Researcher: How does a nanobody grip a surface where greasy side chains lie among charged ones and exposed backbone? The target is the 50S ribosomal protein L7ae from Oscillospiraceae.

Target sequence: MMSYSKCAVKIMDKVYKALGLAKRAGKVKSGEKNCKDAIISGMAYLVILAEDISKNTHKNITDSCKYYNVEYVTFGNMLNLGHAIGNDFNACVAVCDEGLAGLVKKNLLQI

Starting nanobody: QVQLVESGGGLVQPGRSLRLSCAASGYDIEYYLMAWYRQAPGKQRELVASIFFNFEAVYADSVKGRFTISRDNGKNTVYLQMNSLKPEDTAVYYCNVVFSDYWGQGTQVTVSS

Modeller: Structures and binding outcomes here all come from computation, not experiment. Numbering is sequential along each chain, not by an antibody scheme. Replaced residues are always the binder's, and their contact partners the target's.

Researcher: Take valine in place of Leu33, which touches Leu108 from CDR1, and serine in place of Glu56, which pairs with Lys105 from CDR2 but lies near Glu71.

Modeller: This step is far superior by the score and becomes the parent sequence. Val33 reaches Leu108 and Leu109, Ser56 makes only glancing contact, and the binder's Ser50 gains a hydrogen bond to the Leu109 backbone. Better fit or relief of charge repulsion could be responsible.

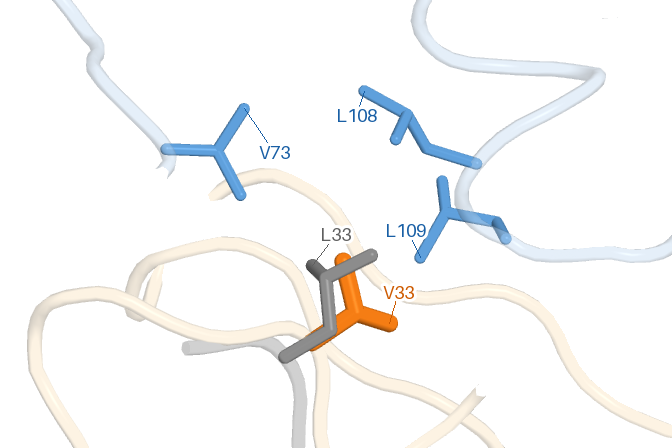
Valine in place of Leu33 near target Leu108 and Leu109, with the old side chain gray, the new orange and the target blue. In every panel, a dashed line is a polar contact in that particular model; the discussion ignores those that don't recur across predictions.

Researcher: What about glutamine in place of Ser100, a CDR3 residue that grazes Ser3 and Ser5?

Modeller: It is predicted to diminish binding. Gln100 rests against Met2, but the binder's Tyr32 loses its packing on Glu51, which may outweigh that gain.

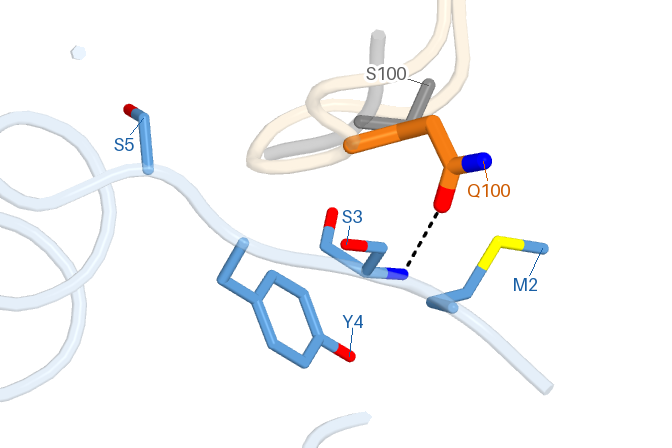
Glutamine in place of Ser100, with target Met2 through Ser5.

Researcher: And leucine in place of Phe53, which lies against Glu71 and Tyr72 from CDR2?

Modeller: That is expected to be a much weaker binder. Leu53 touches Tyr72 and Val73 but leaves Glu71. Other contacts appear elsewhere, so the size of the drop is unexplained.

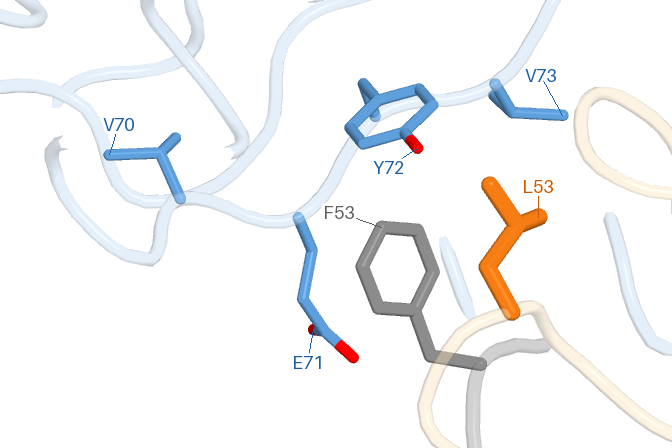
Leucine in place of Phe53, with target Glu71, Tyr72 and Val73.

Researcher: Arginine in place of Phe53, beside the same glutamate and tyrosine?

Modeller: Far inferior by the score. No reliable pose emerges, so a nearby acid evidently does not guarantee a useful salt bridge.

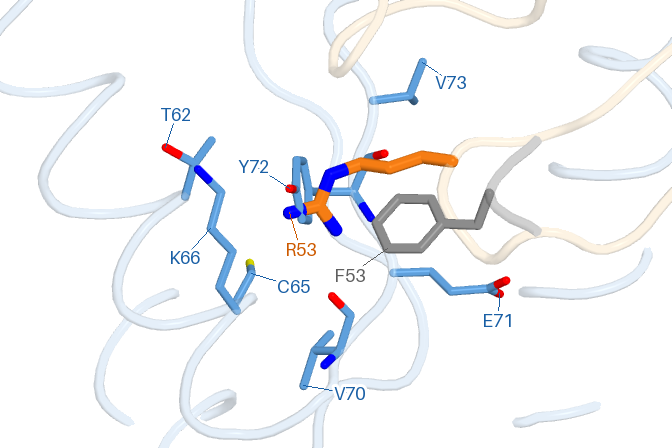
Arginine in place of Phe53, laid onto the earlier pose near target Lys66, Glu71 and Tyr72.

Researcher: Consider phenylalanine in place of Tyr27, on Met2, with leucine in place of Phe99, which sits among Tyr4, Ala8, Ile11, Met12, Phe75 and Leu108.

Modeller: The score is essentially unchanged, and the parent sequence stays. Phe27 keeps Met2. Leu99 loses Met12 and Leu108 but retains the rest, including a backbone hydrogen bond with Ser5. This pocket seems to tolerate another hydrophobe.

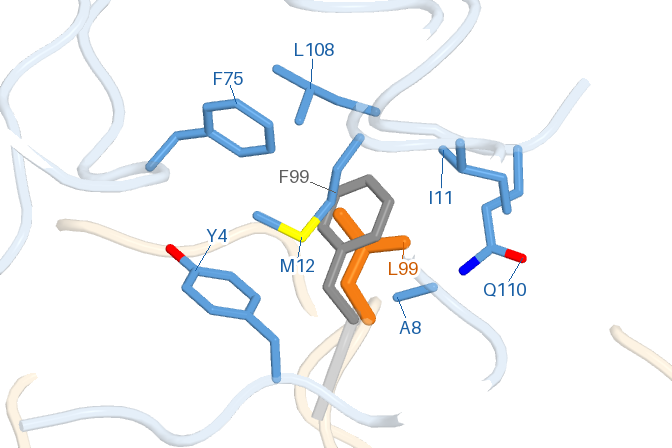
Leucine in place of Phe99, with target Tyr4, Ile11, Met12 and Phe75.

Researcher: Phenylalanine in place of Tyr27 again, at Met2, now with lysine in place of Ser50, which bonds to the Leu109 backbone?

Modeller: The pair is predicted to diminish binding sharply, and no pose can be trusted. Since Phe27 appears in the previous, neutral step, suspicion falls on the long, charged lysine, though it is not tested alone.

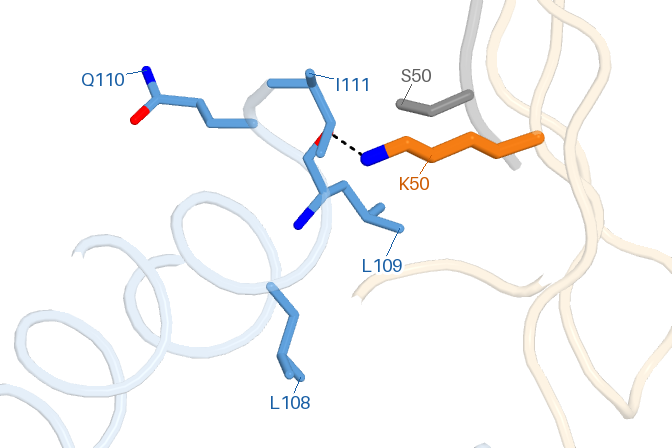
Lysine in place of Ser50, with target Leu108 through Ile111.

Researcher: Serine in place of Phe99, in that pocket, plus leucine in place of Tyr102, which covers Met2?

Modeller: A weaker binder is expected. Ser99 keeps only Phe75, and Leu102 has no lasting contact. Lost hydrophobic burial is plausible, despite new contacts elsewhere, but neither replacement is isolated.

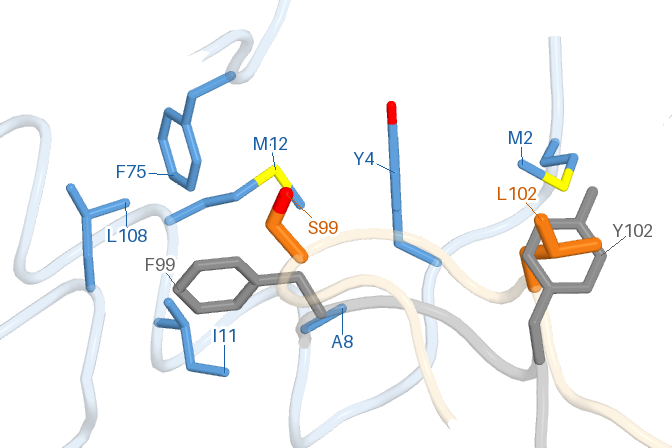
Serine in place of Phe99 and leucine in place of Tyr102, with target Met2, Ile11 and Phe75.

Researcher: Valine in place of Ile29, a CDR1 residue with no consistent target contact?

Modeller: It is predicted to boost binding and is carried forward. Val29 also stays clear of the target, so contacts offer no explanation. It may influence loop shape.

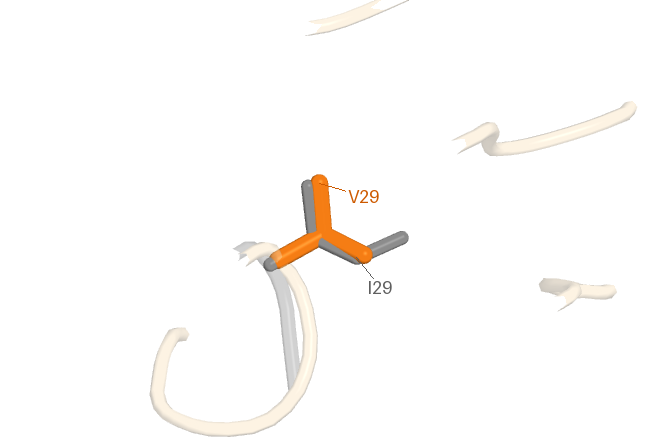
Valine in place of Ile29, with no target residue close enough to draw.

Researcher: Isoleucine in place of Val97, which meets Met2 from CDR3?

Modeller: By the score, it is far inferior. Ile97 still meets Met2. The extra carbon might crowd the loop, but the contacts do not show that.

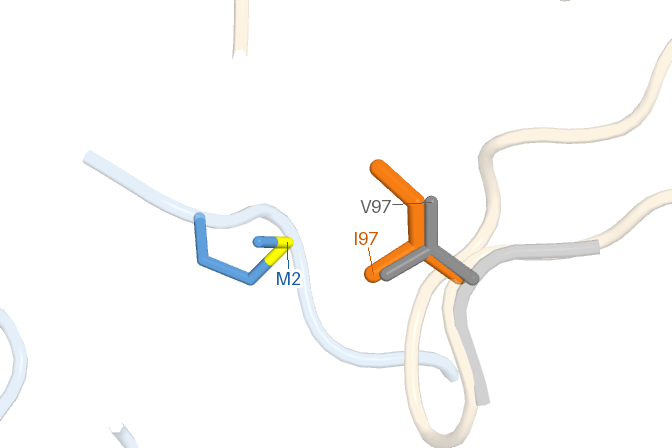
Isoleucine in place of Val97, with target Met2.

Researcher: Asparagine in place of Phe53, at Glu71 and Tyr72?

Modeller: This is expected to be a stronger binder and becomes the parent sequence. Asn53 hydrogen-bonds to Glu71, while the binder's Ser56 and Asp101 gain bonds to Lys105 and Ser5, respectively. A compact, neutral donor may suit that carboxylate better than a hydrophobe or a long cation.

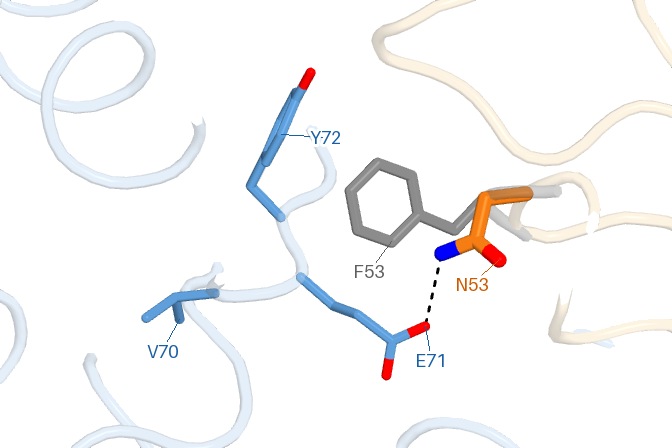
Asparagine in place of Phe53, with target Glu71 and Tyr72.

Researcher: Then serine in place of Asn53, the partner of Glu71, with proline in place of Val98, which touches Gln110?

Modeller: Together they are inferior by the score. Ser53 preserves the hydrogen bond and Pro98 shifts to Ile111, but the binder's Tyr27 and Tyr32 lose Met2, and Tyr32 loses its Glu51 bond. Proline might distort CDR3, though either replacement could contribute.

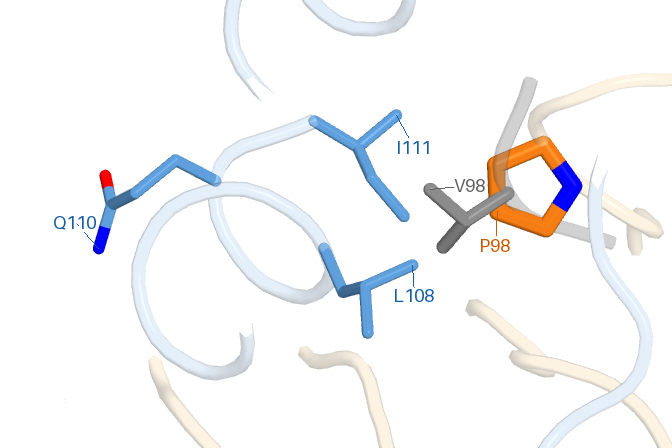
Proline in place of Val98, with target Leu108, Gln110 and Ile111.

Researcher: Asparagine in place of Ser50, at Leu109, and tyrosine in place of Ser100, which skims Met2, Ser3 and Ser5?

Modeller: Predicted binding is greatly diminished. Asn50 keeps the backbone bond, and Tyr100 lies along Met2 through Tyr4 and bonds to Glu51. However, the binder's Tyr31 loses its bond to Lys66, Tyr32 its packing on Glu51, and Val33 its contact with Leu108. The added bulk may displace CDR1.

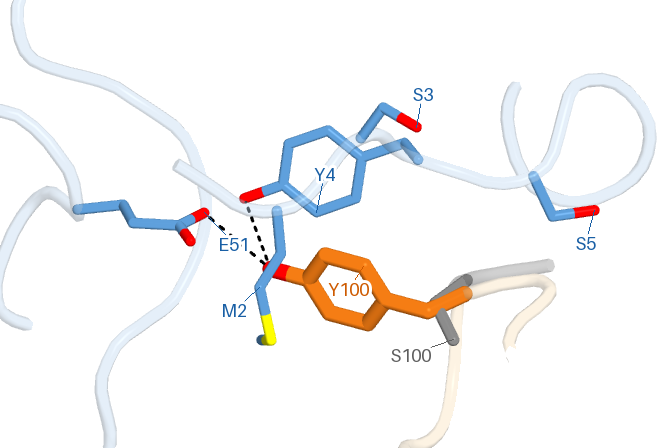
Tyrosine in place of Ser100, with target Met2, Ser3, Tyr4 and Glu51.

Researcher: Proline in place of Val58, which rests on Leu109 and Ile111?

Modeller: Expect a far weaker binder. Pro58 keeps both contacts, yet the binder's Asn53 trades its Glu71 bond for the Tyr72 backbone, and Val33 loses Leu109. Proline lacks a backbone NH and may disturb this strand.

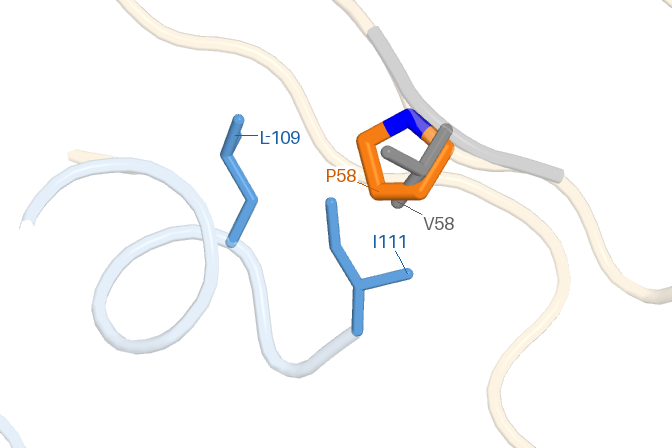
Proline in place of Val58, with target Leu109 and Ile111.

Researcher: Histidine in place of Asn53, bonded to Glu71, with tyrosine in place of Phe99, in the hydrophobic pocket?

Modeller: The combination is markedly inferior by the score. His53 contacts Glu71 and Tyr72 without the hydrogen bond. Tyr99 keeps only Ile11, Met12 and Phe75, losing the Ser5 backbone bond. Burying a hydroxyl may be costly, but both sites change together.

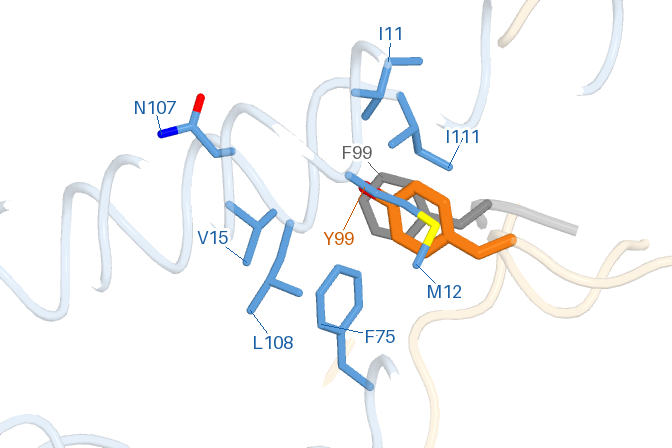
Tyrosine in place of Phe99, with target Ile11, Met12 and Phe75.

Researcher: Tryptophan in place of Val33, against Leu108 and Leu109?

Modeller: It is predicted to diminish binding severely, leaving no dependable pose. The indole is probably too large for this space.

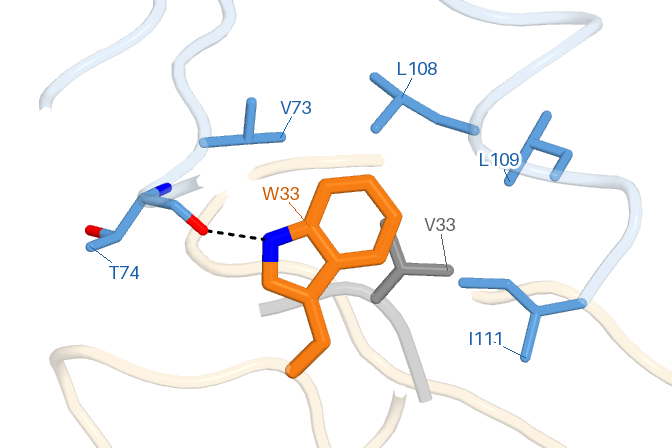
Tryptophan in place of Val33, with target Val73, Leu108 and Leu109.

Researcher: Leucine in place of Phe52, which spans Leu46, Glu71 through Val73, Lys105, Leu108 and Leu109, with alanine in place of Val98, at Gln110?

Modeller: The pair is superior by the score and is kept. Leu52 touches only Val73 and Lys105, and Ala98 just brushes Gln110. Contacts shrink, so they do not explain the gain. Either smaller side chain might ease crowding.

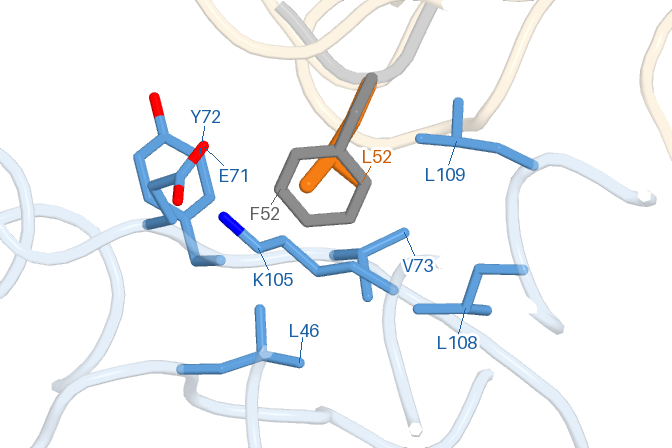
Leucine in place of Phe52, with target Leu46, Val73, Lys105 and Leu108.

Researcher: Which design is best overall?

Modeller: That one, which carries Val29, Val33, Leu52, Asn53, Ser56 and Ala98. It is far superior to the start by the score, with a confidently predicted interface.

Final nanobody: QVQLVESGGGLVQPGRSLRLSCAASGYDVEYYVMAWYRQAPGKQRELVASILNNFSAVYADSVKGRFTISRDNGKNTVYLQMNSLKPEDTAVYYCNVAFSDYWGQGTQVTVSS

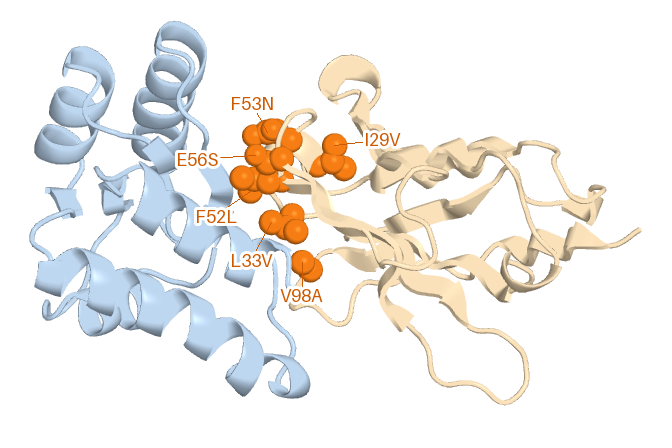
The final complex, with the target pale blue, the binder pale orange and side chains that differ from the start as orange spheres.

Researcher: What does this target want from a binder?

Modeller: The predictions favor a hydrophobe at binder position 99, phenylalanine or possibly leucine, in the pocket around target Ile11 and Phe75. They favor valines at binder positions 33 and 58 against the target's Leu108, Leu109 and Ile111, and compact polar residues at 50, 53 and 56 to bond with the Leu109 backbone, Glu71 and Lys105.

The binder's Tyr27, Tyr32, Val97 and Tyr102 surround target Met2. Its Glu30 and Tyr31 engage target Lys66 and Tyr72, though those binder positions are untested. The predictions disfavor extra bulk at binder positions 33, 97 and 100, leucine or arginine at 53, and proline at 58. Larger residues at 50, polar ones at 99 and proline at 98 also look unpromising, but only on evidence from paired replacements.